Target, a DUF3630 domain-containing protein from Campylobacterota: MSLLIPVDSNRRHEALLTTLDATEYWAFIELNEGQIENCTFYKEKDDINAFIETLIVQNDQEYVWQFQQEDISVLVAPTQRSIDEIVEAFLFSELHELK

Starting nanobody, numbered sequentially along the chain: QVQLVESGGGLVQPGGSLRLSCAASGFTSGIYRINWVRQPPGKGLEWVSGITMLTGRTTYADSVEGRFTIIRDNDKKMVYLQMTSLKTEDTAVYYCAKDSGYRRSSRDPLANLESEGQGTQVTVSS

The two are predicted to dock like this:
Amino acid sequence: MSLLIPVDSNRRHEALLTTLDATEYWAFIELNEGQIENCTFYKEKDDINAFIETLIVQNDQEYVWQFQQEDISVLVAPTQRSIDEIVEAFLFSELHELK
Amino acid sequence: QVQLVESGGGLVQPGGSLRLSCAASGFTSGIYRINWVRQPPGKGLEWVSGITMLTGRTTYADSVEGRFTIIRDNDKKMVYLQMTSLKTEDTAVYYCAKDSGYRRSSRDPLANLESEGQGTQVTVSS
């Protein structure tokens, strides 16, 4: 499983979820057997040479058409901000679909 | 793999306090939740409290909220249940159990439990 998270830092323990317009870095998270296997940061989304399954956004008003055209699922993290909070909520099915 | 061993149970009077311990072995930085569940005499399992091991988020059953506190100590690889204001209805065998949530979306913490220790008996009686 893979998650894409727009964040304000390239350090896993400091990075916080941003809106898409405020993205400084793209955190690409690879999960295997319920564990974070890799956390990689990219300055540009197009530099990611791997399959992206899910995009995490801050709220329901984000414009995600370009991601949906790539068949990327979108989930909302309305209260979670850190990478660890988002990944934990994702694995426990606590994030919700974009409305 | 994380293995869990409970301890710290005993006999205590109503209104008393007791602290249960859950020792985790097979050290991991994985994403899981440790839960306390209990089985009163002649009854089924009842979920009591949970703590996520990555971020430390805690949850409690209504029946124990305000009286019980779940605590983690990652350095000692321990999870505790601090119980106060104990009542006779708290009498049960207490178990700690791992919930990874990984393979299926399930909101029932009892349905996803992995690893069961032998439990520790708590008896609240005059």

All structures and binding effects described here are computed predictions, not experimental measurements.

## Trial 1

Q: The starting nanobody is the first template, meaning the best design so far. What does Thr52→Asn/Leu54→Trp/Ser100→Val do to it?

A: It is predicted to impair binding greatly. In the template, Thr52 hydrogen-bonds to target Glu88, Leu54 rests against target Asp84, and Ser100 grazes target Phe92. The variant has no reliable placement, but asparagine's different reach and tryptophan's bulk may disturb the fit around Glu88.

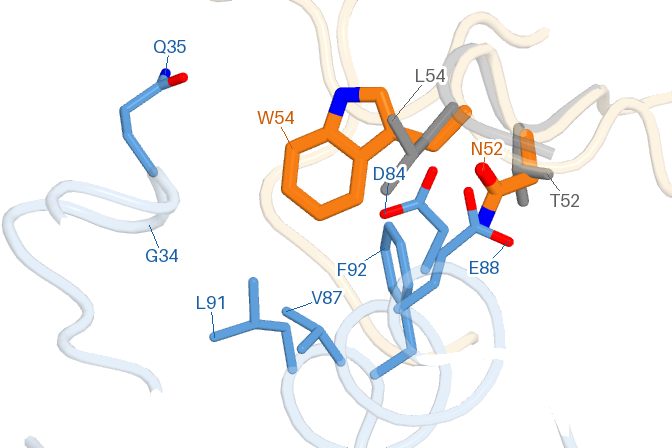
Leu54→Trp/Thr52→Asn overlaid on the template's pose, with old side chains gray, new ones orange and target residues, including Asp84 and Glu88, blue. Dashes in these pictures mark polar contacts in a single prediction; the text goes by what most predictions agree on, which may be fewer bonds.

## Trial 2

Q: How does Thr52→Lys/Leu54→Glu/Thr55→Tyr fare?

A: This variant is predicted to bind far worse. The template's Thr55 nestles against target Asp84, Glu85 and Glu88 and, like Thr52, hydrogen-bonds to Glu88. The new contacts are uncertain, but both small threonines are gone, and glutamate at 54 probably repels this acidic patch.

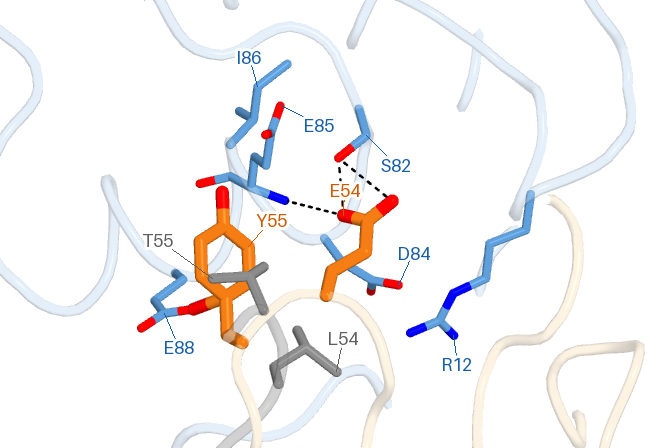
Thr55→Tyr/Leu54→Glu beside target Asp84, Glu85 and Glu88.

## Trial 3

Q: What follows from Ile31→Pro/Thr55→Val/Gly101→Tyr?

A: Much worse binding is predicted, with no dependable pose. The template's Ile31 lies against target Ile36, Glu88 and Leu91, and Gly101 skims target Leu91 and Phe92. Proline may bend its loop and tyrosine may be too large, while valine lacks the hydroxyl that Thr55 offers Glu88.

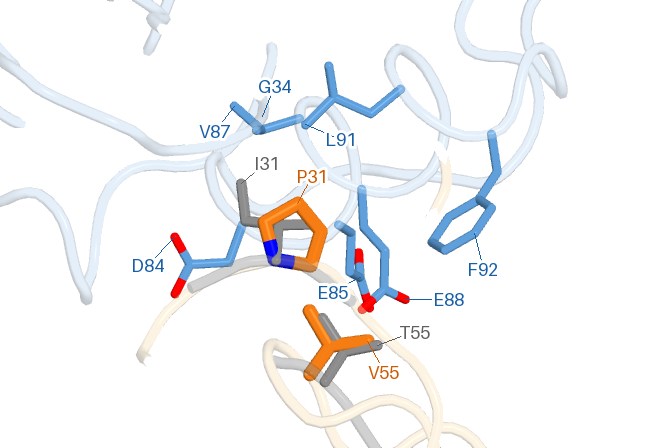
Ile31→Pro/Thr55→Val near target Glu88 and Leu91.

## Trial 4

Q: What is the effect of Gly30→Arg/Arg33→Tyr?

A: The pair is predicted to impair binding severely. Beforehand, Gly30 brushes target Gln35 and Arg33 leans on target Phe92; afterwards, the binder cannot be placed reliably. A rigid ring may fit poorly where a flexible arginine lies, or the loop may need glycine's freedom.

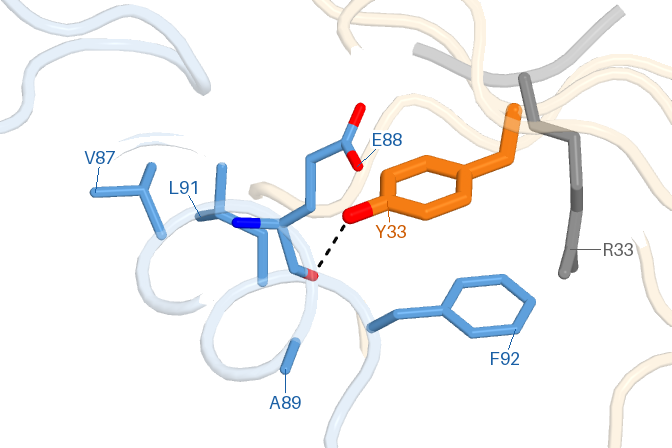
Arg33→Tyr beside target Leu91 and Phe92.

## Trial 5

Q: How does Ile31→Val/Thr55→Ile compare with the template?

A: It is predicted to bind worse, though the drop is smaller than in the preceding trials. Its pose is uncertain. Valine shortens the side chain that meets target Ile36 and Leu91, and isoleucine cannot replace Thr55's side-chain hydrogen bond to target Glu88. Either could account for the loss.

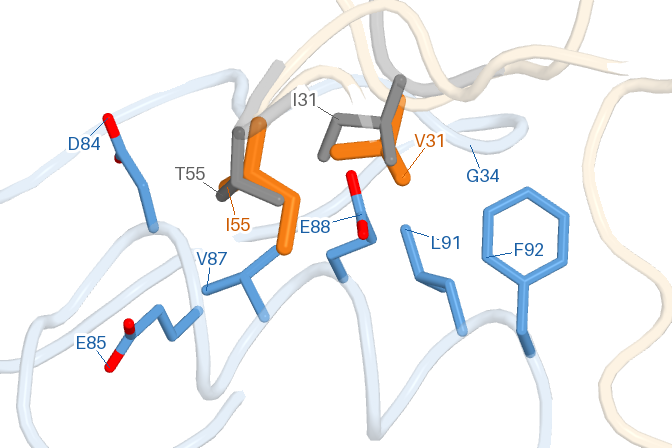
Ile31→Val/Thr55→Ile near target Glu85, Glu88 and Leu91.

## Trial 6

Q: What happens with Leu54→Arg/Asp99→Met/Ser105→His?

A: Predicted binding is far worse, and no clear pose emerges. In the template, Asp99 only grazes target Phe92 and Ser105 has no steady partner. Arginine at 54 might seem a match for target Asp84, but leucine's compact shape may matter more there than charge.

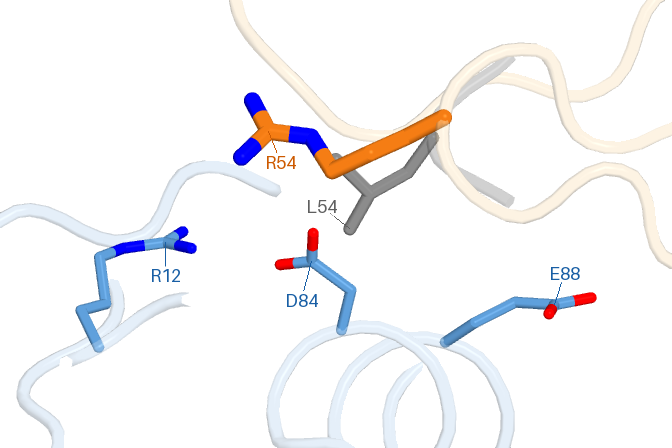
Leu54→Arg with target Arg12, Asp84 and Glu88.

## Trial 7

Q: What does Leu54→Asp/Gly101→Lys/Tyr102→Ile do?

A: It is predicted to impair binding sharply. The template's Tyr102 lies against target Met1, Glu33 and Gly34. Although the new contacts are unresolved, plausible costs are the lost ring, an acid beside target Asp84, and a lysine near the target's nonpolar Leu91 and Phe92.

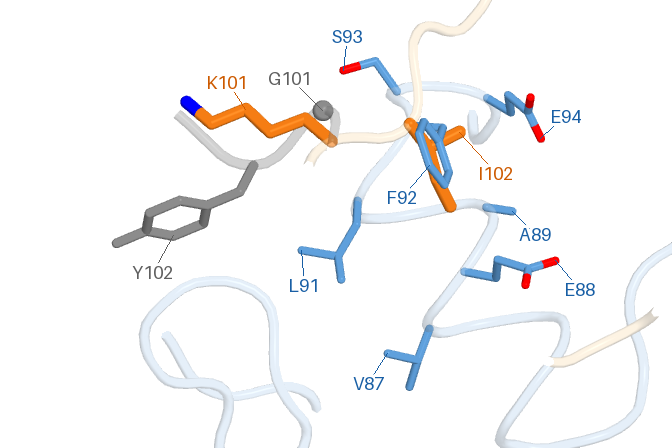
Tyr102→Ile/Gly101→Lys overlaid on the template's pose near target Leu91 and Phe92.

## Trial 8

Q: How does the template respond to Asp99→Trp/Arg103→Lys?

A: The variant is predicted to bind much worse and has no trustworthy pose. Binder Arg103 forms a salt bridge with target Glu33, and lysine keeps its charge but not its geometry. Tryptophan may also crowd target Phe92, which Asp99 only brushes.

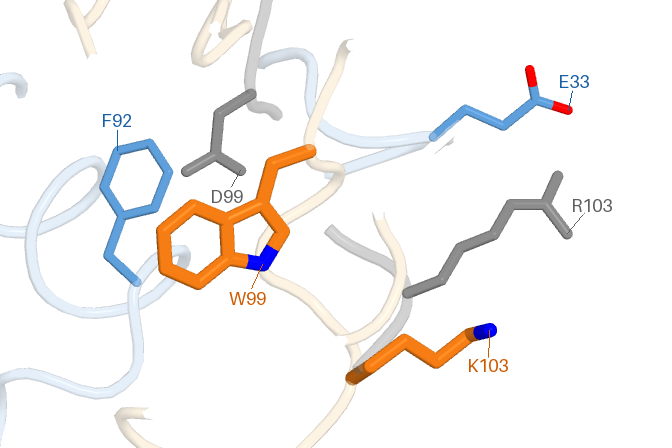
Asp99→Trp/Arg103→Lys with target Glu33 and Phe92.

## Trial 9

Q: What comes of Met53→Ser/Thr58→Lys/Arg107→Pro?

A: The combination is predicted to improve binding and becomes the template. Position 53 still grazes target Glu88, and 58 still has no steady contact. Pro107 gives up arginine's hydrogen bond to the backbone of target Ser93, leaving only light contact with it and Phe92.

Elsewhere, binder Ile31 trades packing against target Ile36 and Glu88 for a backbone-to-backbone hydrogen bond with target Gly34. The loops may settle differently, but no single replacement can take the credit.

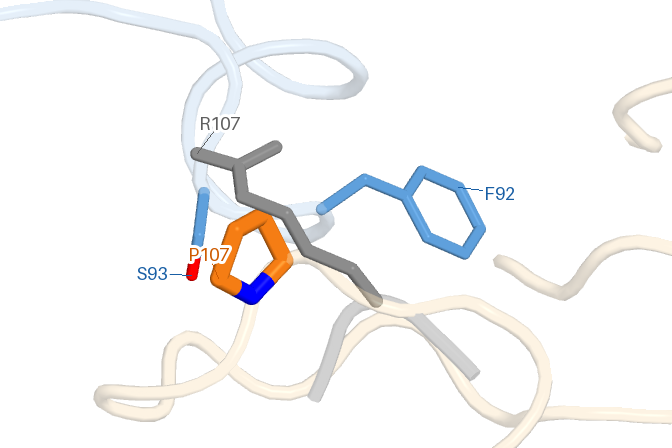
Arg107→Pro beside target Phe92 and Ser93.

## Trial 10

Q: What is the effect of Ser29→His/Arg104→Gln?

A: This variant is predicted to bind better, so both replacements enter the template. His29, like serine, only skims target Gln35. Gln104 keeps a backbone hydrogen bond to target Ser93, adds one to the backbone of target Leu91, and rests against target Phe92.

Neighbouring Arg103 gains contact with target Met1 and a hydrogen bond to the backbone of target Phe90. Closer seating of this loop probably explains the gain, although neither replacement is tested alone.

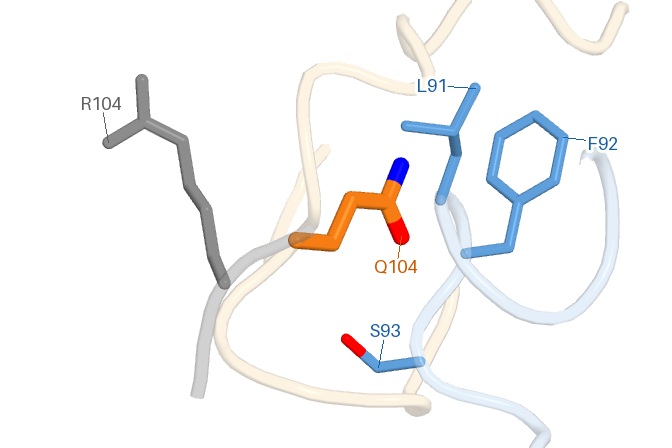
Arg104→Gln with target Leu91, Phe92 and Ser93.

## Trial 11

Q: How does Arg33→Ile/Glu114→Asp fare?

A: It is predicted to bind far worse. Ile33 still meets target Phe92 but loses the salt bridge that Arg33 makes with target Glu94 in this template. Position 114 has no steady contact either way.

Binder Thr52 gains contact with Phe92, but Arg103 loses its links to target Met1 and Phe90, and Gln104 its bond to target Leu91. The loosening of that loop may be costly.

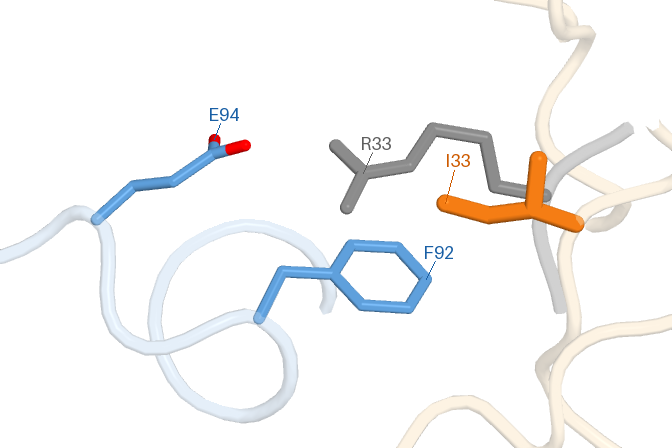
Arg33→Ile beside target Phe92 and Glu94.

## Trial 12

Q: What happens with Arg33→Ile/Gly101→Val?

A: The pair is predicted to improve binding and joins the template. Ile33 again keeps target Phe92 and loses target Glu94, while Val101 only brushes target Leu91 and Phe92. Binder Tyr102 moves from target Glu33 onto Leu91 and Phe92, Ile31 shifts its packing from Phe92 to target Gly34, and Gln104 loses its bond to Leu91.

Tyrosine's new nonpolar contacts may outweigh these losses. Since Ile33 also appears in trial 11, the accompanying replacement seems to decide the outcome.

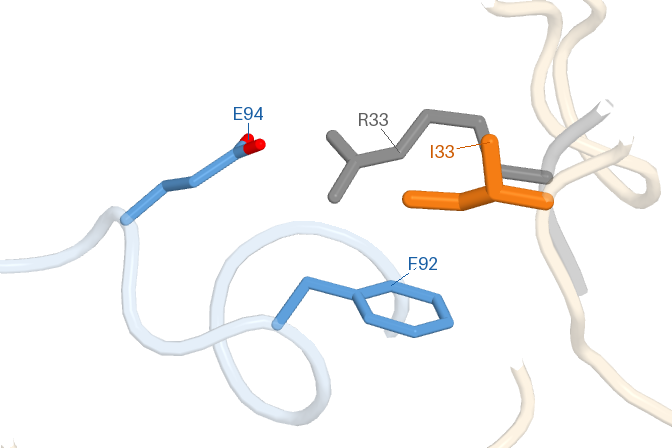
Arg33→Ile with target Phe92 and Glu94.

## Trial 13

Q: What follows from Ser53→Gly/Asp99→Tyr/Gln104→Tyr?

A: Much worse binding is predicted, without a settled pose. The template's Ser53 and Asp99 lightly touch target Glu88 and Phe92, respectively, and Gln104 makes a backbone hydrogen bond to target Ser93. The new rings may overcrowd the site, and glycine may slacken the loop around Glu88.

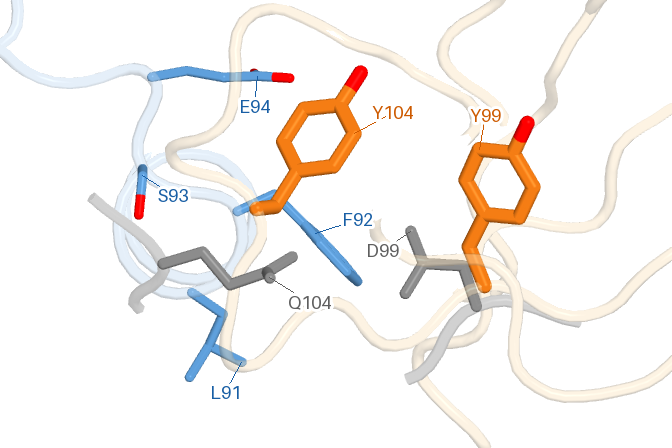
Gln104→Tyr/Asp99→Tyr overlaid on the template's pose near target Phe92 and Ser93.

## Trial 14

Q: What does Tyr32→Val/Ile33→Tyr/Leu54→Arg do?

A: It is predicted to impair binding greatly. In the template, Tyr32 grazes target Phe92, Ile33 presses against it, and Leu54 meets target Asp84 and Glu88. The new contacts are unknown. Tyr33 and Arg54 each appear in an earlier setback, hinting that they fit poorly.

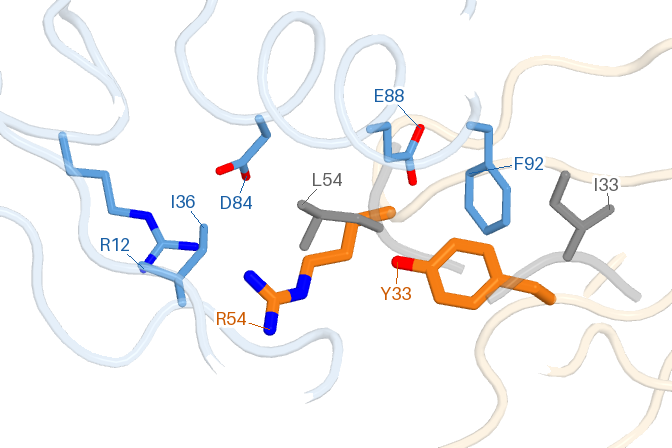
Leu54→Arg/Ile33→Tyr overlaid on the template's pose near target Asp84, Glu88 and Phe92.

## Trial 15

Q: How does Arg57→Asn/Gln104→Asn compare?

A: The variant is predicted to bind far worse and cannot be positioned reliably. Short, neutral asparagine cannot reproduce Arg57's salt bridge with target Glu94, a likely cost. Shortening Gln104 may also unsettle its backbone bond to target Ser93.

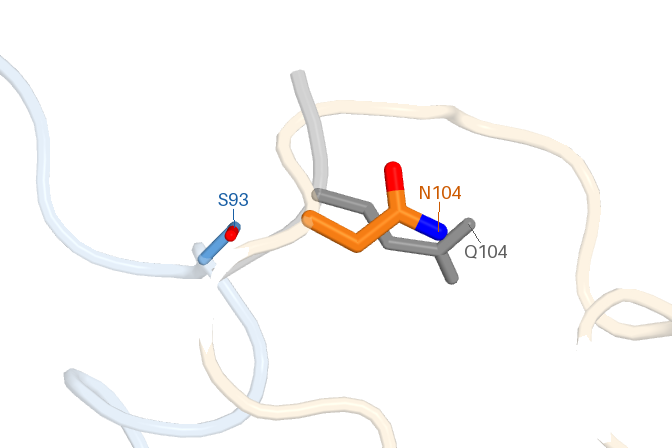
Gln104→Asn beside target Ser93.

## Trial 16

Q: What comes of Ile31→Pro/Thr52→Ser?

A: These replacements are predicted to impair binding severely, leaving the pose in doubt. Proline restricts the backbone and lacks an amide hydrogen, which could disrupt Ile31's backbone pairing with target Gly34. Serine keeps a hydroxyl for target Glu88 but loses a methyl group that may help Thr52 pack.

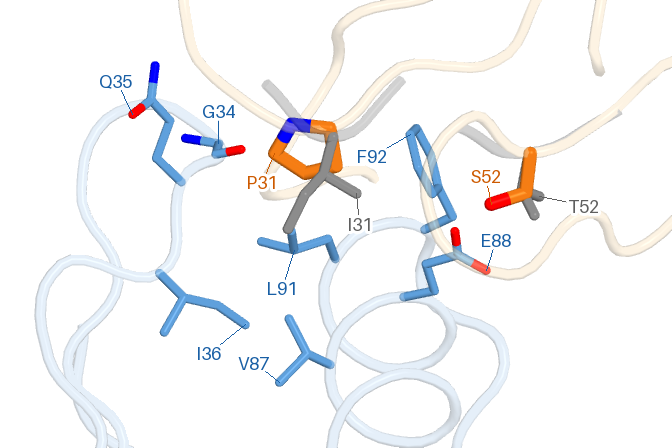
Ile31→Pro/Thr52→Ser overlaid on the template's pose near target Gly34, Glu88 and Leu91.

## Trial 17

Q: What is the effect of Thr55→Glu/Tyr102→Val?

A: Predicted binding is much worse, with no clear placement. Glutamate would replace Thr55's hydroxyl with a negative charge among target Asp84, Glu85 and Glu88. Valine is probably too short to cover target Gly34, Leu91 and Phe92 as Tyr102 does.

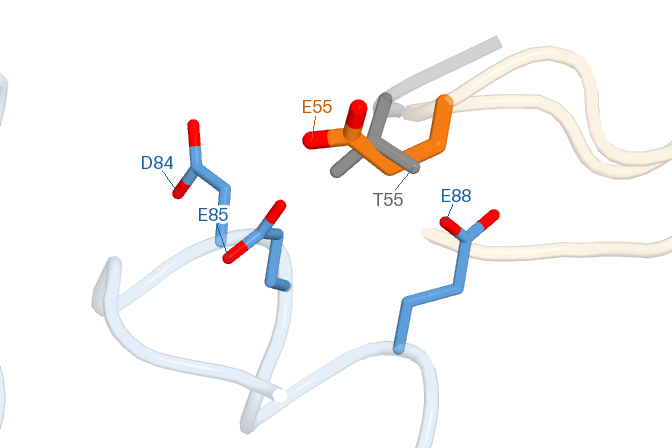
Thr55→Glu with target Asp84, Glu85 and Glu88.

## Trial 18

Q: How does Thr52→Asp/Gln104→Ser fare?

A: It is predicted to bind far worse, and its contacts are unresolved. Aspartate probably repels target Glu88, to which Thr52 hydrogen-bonds. Serine could in principle keep the backbone bond to target Ser93, so its share is unclear.

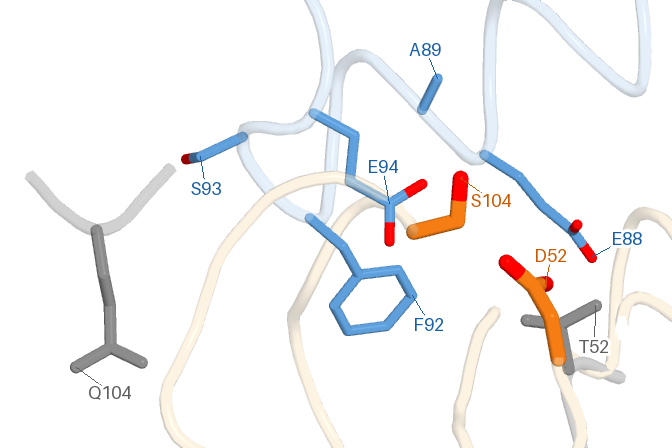
Thr52→Asp/Gln104→Ser overlaid on the template's pose near target Glu88 and Ser93.

## Trial 19

Q: What happens with Leu54→Asp/Tyr102→Lys?

A: The pair is predicted to impair binding greatly. No dependable pose emerges, but both charges look misplaced: aspartate where Leu54 meets target Asp84 and Glu88, and lysine where Tyr102 covers target Leu91 and Phe92.

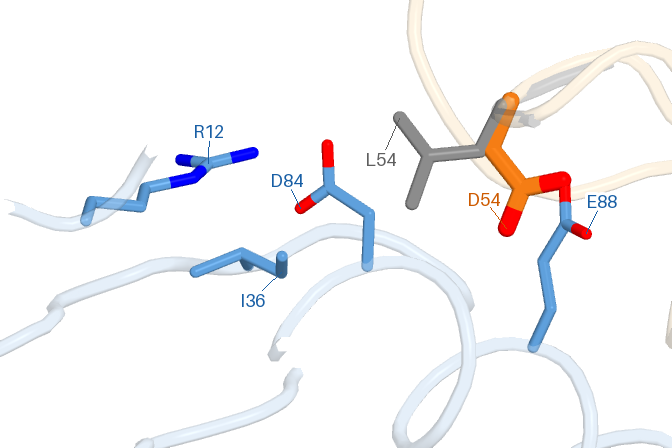
Leu54→Asp overlaid on the template's pose near target Asp84 and Glu88.

## The resulting design

The best design overall comes from trial 12. It carries Ser29→His/Arg33→Ile/Met53→Ser/Thr58→Lys/Gly101→Val/Arg104→Gln/Arg107→Pro, has a confidently modelled interface, and is predicted to bind far better than the starting nanobody.

Its sequence: QVQLVESGGGLVQPGGSLRLSCAASGFTHGIYIINWVRQPPGKGLEWVSGITSLTGRKTYADSVEGRFTIIRDNDKKMVYLQMTSLKTEDTAVYYCAKDSVYRQSSPDPLANLESEGQGTQVTVSS

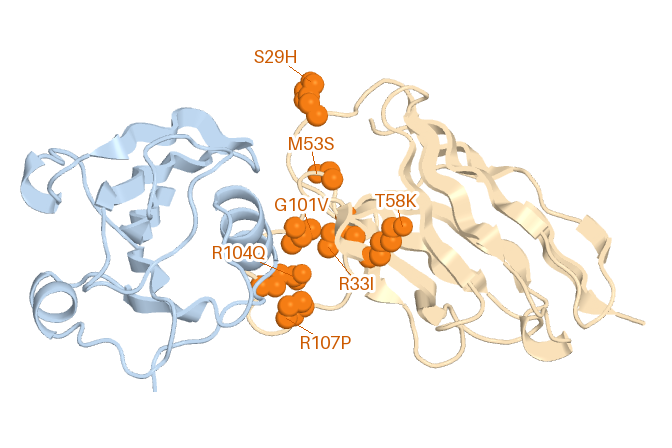
The whole final complex, with the target pale blue, the binder pale orange and side chains that differ from the start as orange spheres.

At the target's acidic helix face of Asp84, Glu85 and Glu88, the predictions favor compact, neutral binder residues: Thr52 and Thr55 for hydrogen bonds, and Leu54 for packing. Around target Leu91 and Phe92, they favor nonpolar or aromatic side chains, supplied by Ile31, Ile33 and Tyr102, with Ile33 accompanied by Val101. Binder Arg57 provides a positive partner for target Glu94. Backbone hydrogen bonds complete the interface, joining Ile31, Arg103 and Gln104 to target Gly34, Leu91 and Ser93, respectively.

The predictions disfavor acids at binder positions 52, 54 and 55, proline at 31, tyrosine at 33, bulky residues at 99, tyrosine or lysine at 101, and the loss of Arg57, Tyr102 or Arg103. Because every trial combines replacements, these preferences remain inferences about the individual positions.